User: An arginine sits in a loop just past a helix of this target, an AlpA family transcriptional regulator from Micromonosporaceae. How does an antibody Fv meet it?

Target: MRLVALSDIAEMLGGVSRTRATEITNRATFPAPIDTVASGRVRVWARADVEAWIRAHRPSQRVDEQ

Starting Fv: VH: EVQLVESGGGLVQPGGSLRLSCAASGYTFTSLYTHWVRQAPGKGLEWVGMIDPATGGTRFNPNFKDRFTISADTSKNTAYLQMNSLRAEDTAVYYCATSSRKLLDLQYWGQGTLVTVSS VL: DIQMTQSPSSLSASVGDRVTITCKSSQSVYDDFDKKNFLAWYQQKPGKAPKLLIYWASSLQSGVPSRFSGSGSGTDFTLTISSLQPEDFATYYCQQYYLYPLTFGQGTKVEIK

The two are predicted to dock like this:
């Protein structure tokens, strides 16, 4: 299982800001983090869950990547 | 028929601990999120947190994260709310409720279980 | 956190009256991915769990009488009961499910004369 943190998710979303990625990961539709690291300070998600969410919600955003 | 049955409520002293159970039936337990919502006597509804039983992933209302934990046992179709360091203001009816991953309103609710924190 | 404010806190009305309850969120609950307002309304009778009435601000839950309707967008929402019935005595809550933590309004108690 590959894991991703907020900075990885920002890149997966097409290089959005930290503020935008934080907002998106707090949306109720966004998958819950499956664990935390760095003494509970860093949330981590399964990469496959994040990819599935992106496909279901914003497939065109991924096409605009330069 | 979807059913949620809370249990484990009762009288507990301040500083004590209590584990609530939410027994689920009538649906695939891992297909829906399970939420805990509480209501102090004569007061409104307050969301406590949730679990995705398929992954074990959780989210919490920040007011409870350090004192409360949520878990699930998929072999028993049961979610749990572990409450520690209980205070008088934690006195409430505690409900479990379900939502889908896409439609996050709380469609099915249990009957609630009363927790009274009093010396 | 998104704060939800309902108005009024309570009201009394006669059977057959049109009743309007408002709910204001401290920030937009409109999801630009799904193109929906992530707002729900619940009815709660004394000693019972809440019952879902409305989701996506205006969609009527199955089994809920058509006299209930929801409207609004962004931050301002309304629950309307077009002709109040004796069984509509209850407390009503709005709830946003756009961002965690999920939050409810403080409730509106409807009393029937």
């Amino acid at each position: 299982m590959r894991l991703v943190a907020l900075s990885d998710i920002a890149e997966m979303l097409g290089g959005v800001s930290r503020t935008r990625a934080t907002e998106i990961t707090n949306r109720a539709t966004f998958p819950a983090p499956i664990d935390t690291v760095a003494s509970g300070r860093v949330r981590v998600w399964a990469r496959a869950d994040v990819e599935a969410w992106i496909r279901a919600h914003r497939p065109s955003q991924r096409v605009d990547e330069q | 028929e979807v059913q949620l049955v809370e249990s484990g409520g009762g009288l507990v002293q301040p500083g004590g601990s209590l584990r609530l159970s939410c027994a689920a039936s009538g649906y695939t337990f891992t297909s829906l999120y399970t939420h805990w919502v509480r209501q102090a006597p004569g007061k409104g509804l307050e969301w406590v947190g949730m679990i995705d039983p398929a992954t074990g992933g959780t989210r919490f209302n920040p007011n409870f994260k350090d004192r409360f934990t949520i878990s699930a046992d998929t072999s028993k179709n049961t979610a749990y709310l572990q409450m520690n360091s209980l205070r008088a203001e934690d006195t409430a009816v505690y409900y479990c409720a379900t939502s889908s991953r896409k439609l996050l309103d709380l469609q099915y609710w249990g009957q609630g279980t009363l927790v009274t924190v009093s010396s | 956190d998104i704060q939800m404010t309902q108005s009024p806190s309570s009201l009394s009305a006669s059977v057959g009256d049109r009743v309007t309850i408002t709910c204001k969120s401290s920030q937009s609950v409109y999801d630009d991915f799904d193109k929906k307002n992530f707002l729900a309304w619940y009815q709660q009778k004394p000693g019972k769990a809440p019952k879902l009435l409305i989701y996506w601000a205006s969609s009527l839950q199955s089994g809920v009488p058509s006299r209930f309707s929801g409207s609004g967008s962004g931050t301002d929402f309304t629950l309307t009961i077009s002709s109040l019935q004796p069984e509509d005595f209850a407390t009503y809550y709005c709830q946003q499910y756009y961002l965690y933590p999920l939050t409810f309004g403080q409730g509106t108690k409807v009393e029937i004369k």

Expert: That arginine is R27, and the light chain's first and third binding loops surround it. Nearby, heavy-chain R59 hydrogen-bonds to the backbone of target T25, F30 and P31. Numbering is sequential along each chain. Every structure and binding outcome here is computed, not measured. Each mutant is built on and compared with the reference, the best design so far.

User: Light-chain D31 forms a salt bridge with target R27. Briefly: D31→W and predicted binding?

Expert: Impairs it severely. No reliable bound arrangement emerges. Losing the charge pair and adding a bulky ring could both contribute.

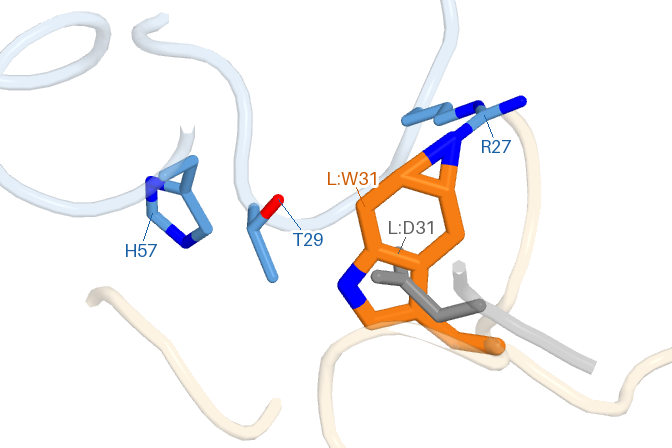
Light-chain D31→W near target R27, T29 and H57, with the old side chain gray, the new one orange and target residues blue. Here and below, any dashes link polar atoms that lie close in one sampled model; only those that persist from model to model count as bonds in the text.

User: Heavy-chain G57 grazes target A32, P33 and I34. Is this binder improved by G57→V?

Expert: It appears not; predicted binding worsens sharply, and the complex cannot be modelled with confidence. There may be no room for a side chain.

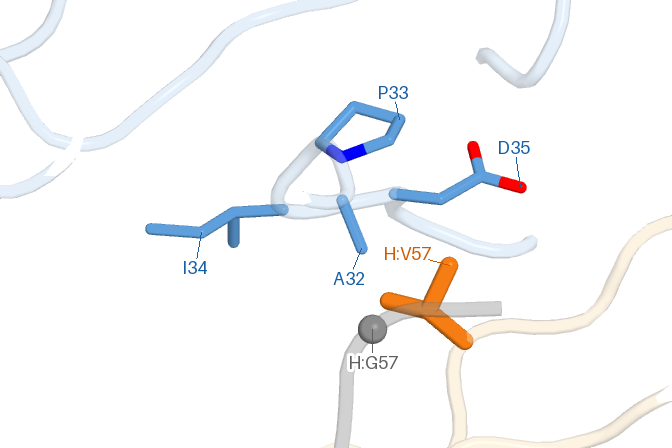
Heavy-chain G57→V near target A32, P33, I34 and D35.

User: Light-chain F33 rests against target R27, W53, H57 and R58. Does F33→Y hurt binding?

Expert: Yes, it is predicted to hurt. Tyrosine keeps the other contacts but loses R58, perhaps because its hydroxyl shifts the ring.

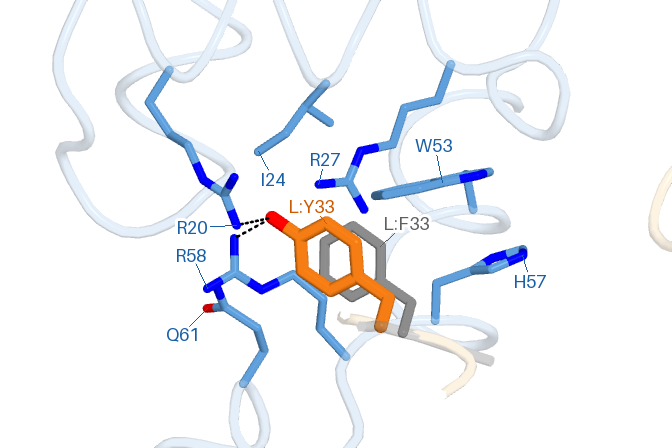
Light-chain F33→Y among target residues including R27, W53, H57 and R58.

User: How would you describe the impact of G57→L, at the heavy-chain glycine skirting target A32, P33 and I34?

Expert: Strongly negative, most likely. As with valine, the predicted placement is unreliable, which again suggests crowding.

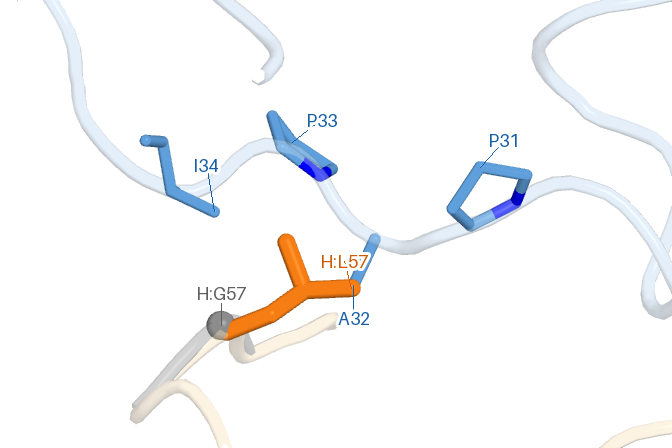
Heavy-chain G57→L, laid onto the earlier design's pose, near target P31, A32, P33 and I34.

User: Light-chain F38 leans on target T29. Is the F38→E mutant predicted to be the better binder?

Expert: No, predicted comparable, so the reference stays. Glutamate makes no lasting contact, suggesting that the ring contributes little.

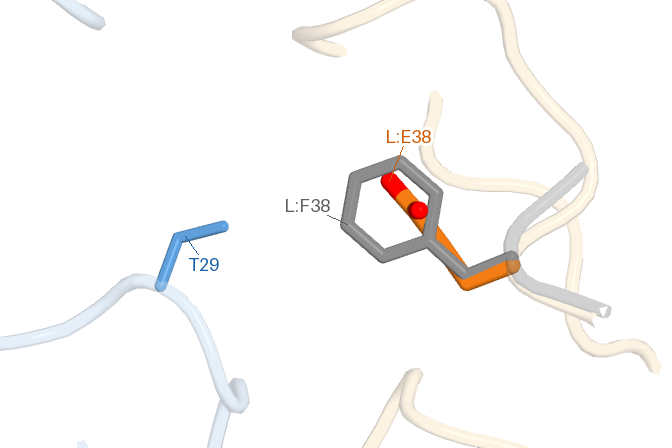
Light-chain F38→E near target T29.

User: Light-chain D32 has no stable contact, while light-chain L99 lies against target N26 and R27. Could D32→Q + L99→E weaken the interaction?

Expert: Yes, the prediction is weaker binding. Q32 stays unengaged, E99 only brushes target N26, R27 and A28, and heavy-chain L104 loses target T29. Neither substitution can be blamed individually.

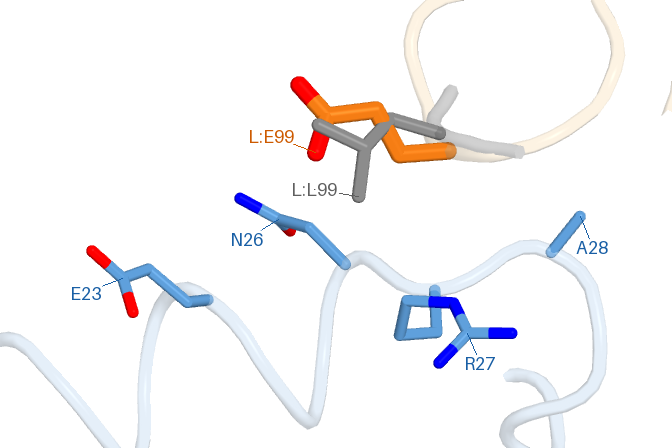
Light-chain L99→E near target E23, N26, R27 and A28.

User: Heavy-chain L104 sits against target A28 and T29. Briefly: L104→F and predicted binding?

Expert: Improves it, and this mutant becomes the reference. Phenylalanine meets the same residues, but its flat ring probably covers their small side chains better.

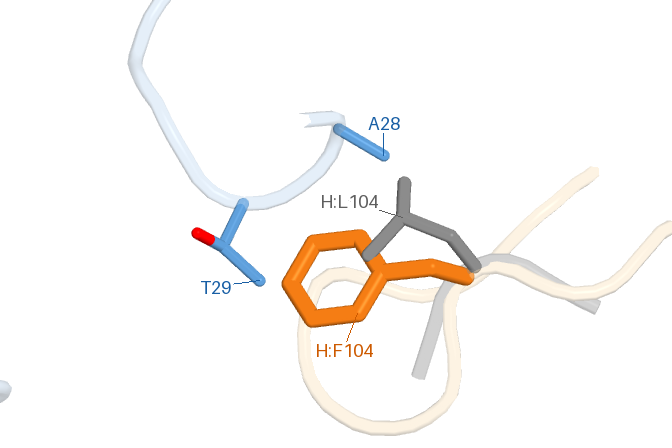
Heavy-chain L104→F near target A28 and T29.

User: Light-chain D34 just reaches target T29 and H57. Is this binder improved by D34→E?

Expert: It appears so in the prediction, and E34 joins the reference. It settles against T29 and hydrogen-bonds to H57. The extra methylene seems to bring the same charge within reach.

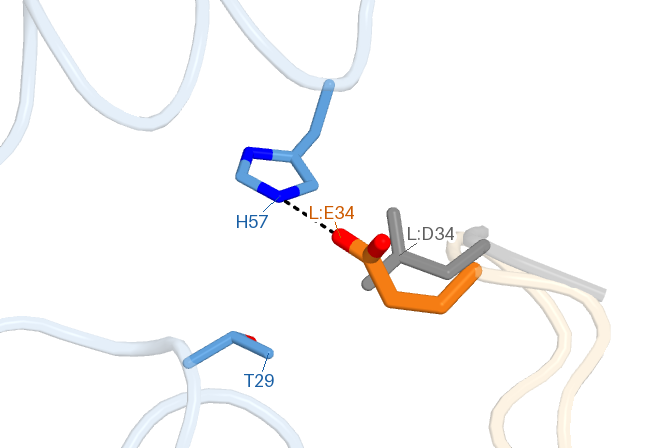
Light-chain D34→E near target T29 and H57.

User: Heavy-chain F104 covers target A28 and T29. Does F104→M hurt binding?

Expert: Yes, badly, according to the prediction. Methionine keeps A28 but loses T29, and light-chain L99 loses a contact with target E23. A slim, flexible chain may be a poor replacement for the ring, though these contacts hardly explain so large a drop.

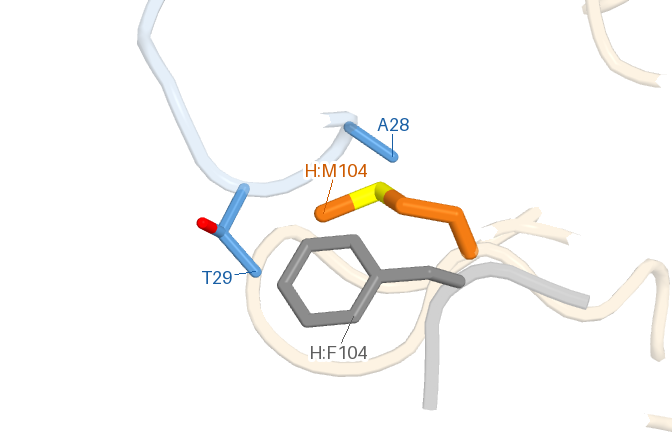
Heavy-chain F104→M near target A28 and T29.

User: In the current reference, light-chain D32 forms a salt bridge with target R27. How would you describe the impact of D32→S + heavy-chain F104→S, at the ring over target A28 and T29?

Expert: Negative, most likely. In the model, the bridge disappears, S104 merely skims A28, and light-chain Y100 stops pressing on R27. Lost charge, lost packing or both could be responsible.

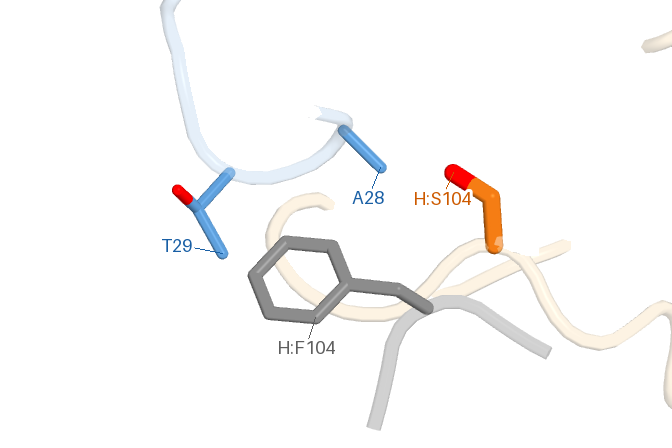
Heavy-chain F104→S near target A28 and T29.

User: Light-chain L99 now contacts target E23, N26 and R27. Is the L99→A mutant predicted to be the better binder?

Expert: No, predicted comparable, and leucine stays. Alanine makes only glancing contact with target N26, R27 and A28, so leucine's packing seems dispensable.

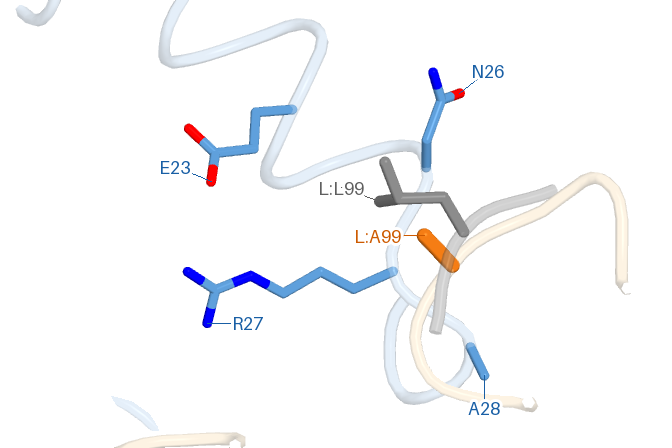
Light-chain L99→A near target E23, N26, R27 and A28.

User: Light-chain Y98 lies along target R27, hydrogen-bonds to it, and shares a backbone hydrogen bond with target A28. Heavy-chain F104 covers A28 and T29. Could Y98→K + F104→I weaken the interaction?

Expert: Unlikely; predicted binding stays similar, and the reference is unchanged. I104 still meets A28 and T29. K98 keeps the backbone bond and forms a salt bridge with target E23, but brings positive charge close to R27. Gains and losses may cancel.

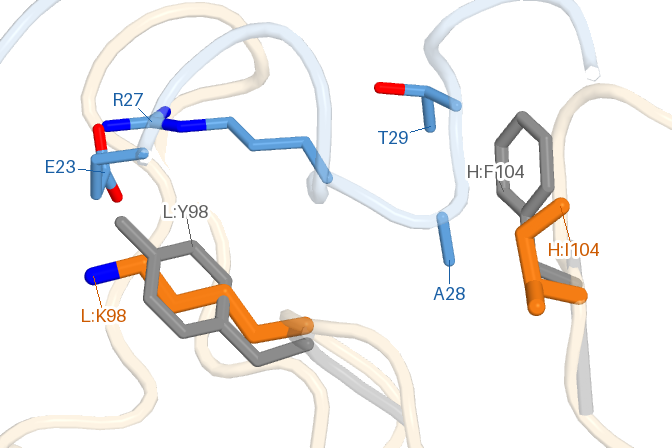
Light-chain Y98→K + heavy-chain F104→I near target E23, R27, A28 and T29.

User: Heavy-chain G57 lightly touches target A32, P33 and I34. Briefly: G57→S and predicted binding?

Expert: Impairs it greatly. Serine presses on A32, and neighboring heavy-chain T58 loses the backbone hydrogen bond it makes with P33 in the reference. Even a small side chain may push the backbones apart, or the loop may need a conformation that glycine adopts most easily.

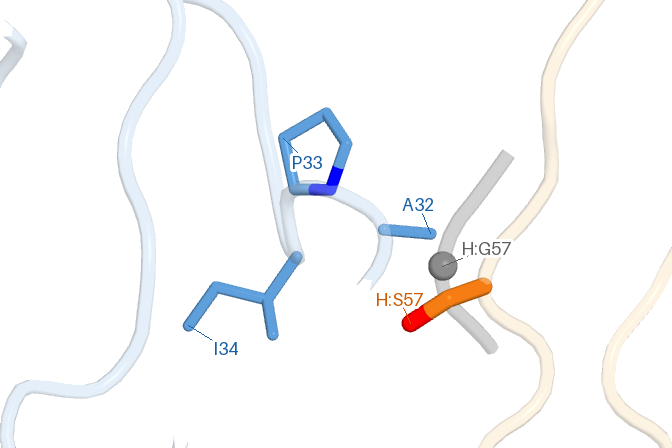
Heavy-chain G57→S near target A32, P33 and I34.

User: Light-chain F38 rests on target T29. Is this binder improved by F38→W?

Expert: It appears not; predicted binding worsens. Tryptophan hardly meets T29. Since glutamate gives up that contact harmlessly, awkward bulk is the likelier cause.

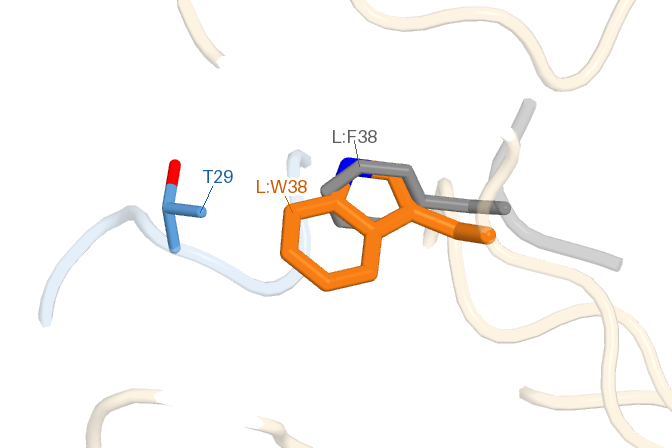
Light-chain F38→W near target T29.

User: Light-chain Y98 has its packing and hydrogen bond with target R27 and its backbone bond with target A28, while light-chain L102 has no consistent contact. Does Y98→F + L102→W hurt binding?

Expert: No, it is predicted to help, and both enter the reference. F98 loses the hydrogen bond to R27 but keeps the packing and backbone bond. W102 reaches A28, and light-chain D31 now also nestles against R27. A snugger fit around this loop may explain the gain, though the substitutions' effects cannot be separated.

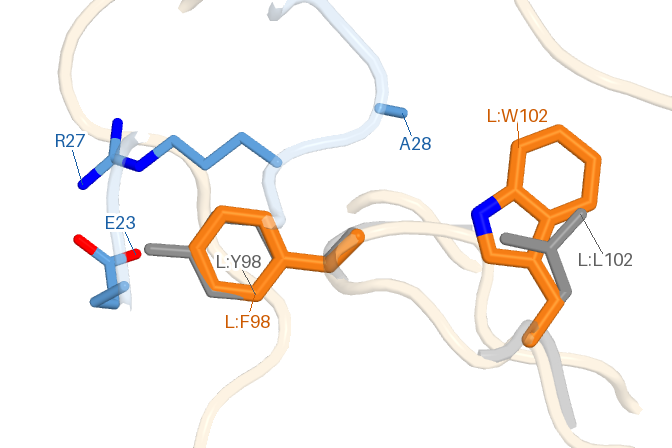
Light-chain Y98→F + L102→W near target E23, R27 and A28.

User: Heavy-chain G57 borders target A32, P33 and I34, and heavy-chain F104 lies over target A28 and T29. How would you describe the impact of G57→S + F104→Y?

Expert: Negative, most likely. Y104 keeps the ring's contacts. S57 meets A32 and hydrogen-bonds to the P33 backbone, but heavy-chain T58 again loses its own bond to P33. Serine is the likelier cause, given its predicted cost alone; tyrosine's effect remains unresolved.

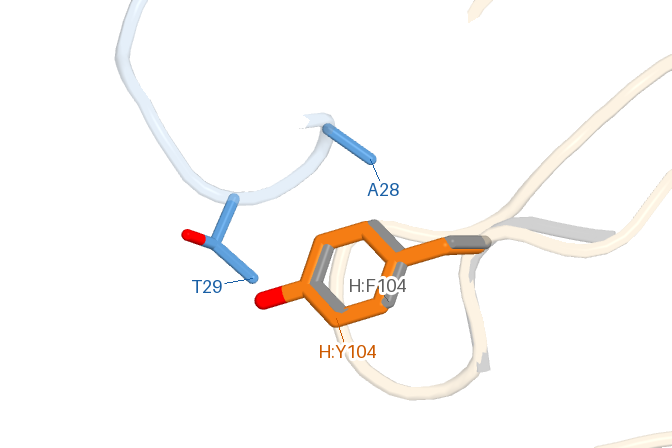
Heavy-chain F104→Y near target A28 and T29.

User: Which design comes out best?

Expert: The one carrying heavy-chain L104→F and light-chain D34→E + Y98→F + L102→W. It is predicted to bind far better than the start, with a confidently modelled interface.

Final Fv: VH: EVQLVESGGGLVQPGGSLRLSCAASGYTFTSLYTHWVRQAPGKGLEWVGMIDPATGGTRFNPNFKDRFTISADTSKNTAYLQMNSLRAEDTAVYYCATSSRKLFDLQYWGQGTLVTVSS VL: DIQMTQSPSSLSASVGDRVTITCKSSQSVYDDFEKKNFLAWYQQKPGKAPKLLIYWASSLQSGVPSRFSGSGSGTDFTLTISSLQPEDFATYYCQQYFLYPWTFGQGTKVEIK

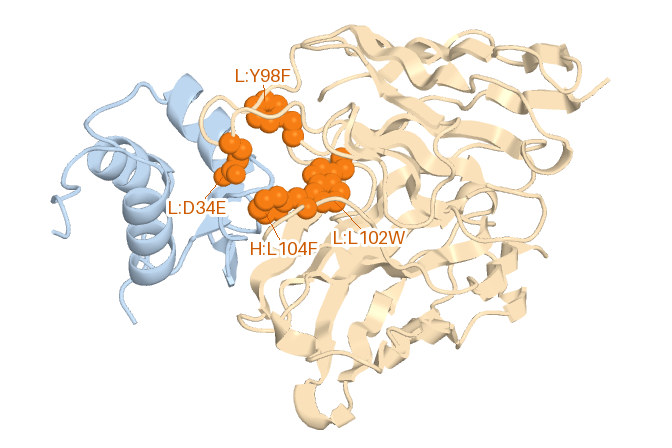
The final complex, with the target pale blue, the binder pale orange and side chains that differ from the start as orange spheres.

User: What does this target want from a binder?

Expert: The predictions favor acids and aromatic rings around target R27. Light-chain D31 and D32 form salt bridges with it, D32 also pairs with target R20, and light-chain F33, F98 and Y100 lie against it. F33 extends to target W53, H57 and R58, while light-chain E34 supplies the longer acid that reaches H57.

Over target A28 and T29, they favor phenylalanine at heavy-chain 104, with light-chain W102, favored jointly with F98, also meeting A28. Backbone hydrogen bonds run from light-chain F98 and Y100 to target A28 and N26, and from heavy-chain T58 to target P33. Heavy-chain R59 keeps its hold on the target backbone, though no mutant tests it.

Light-chain 38 tolerates glutamate and light-chain 99 tolerates alanine. The predictions argue against replacing heavy-chain G57, against methionine at heavy-chain 104, against tyrosine at light-chain 33, and against tryptophan at light-chain 31 or 38.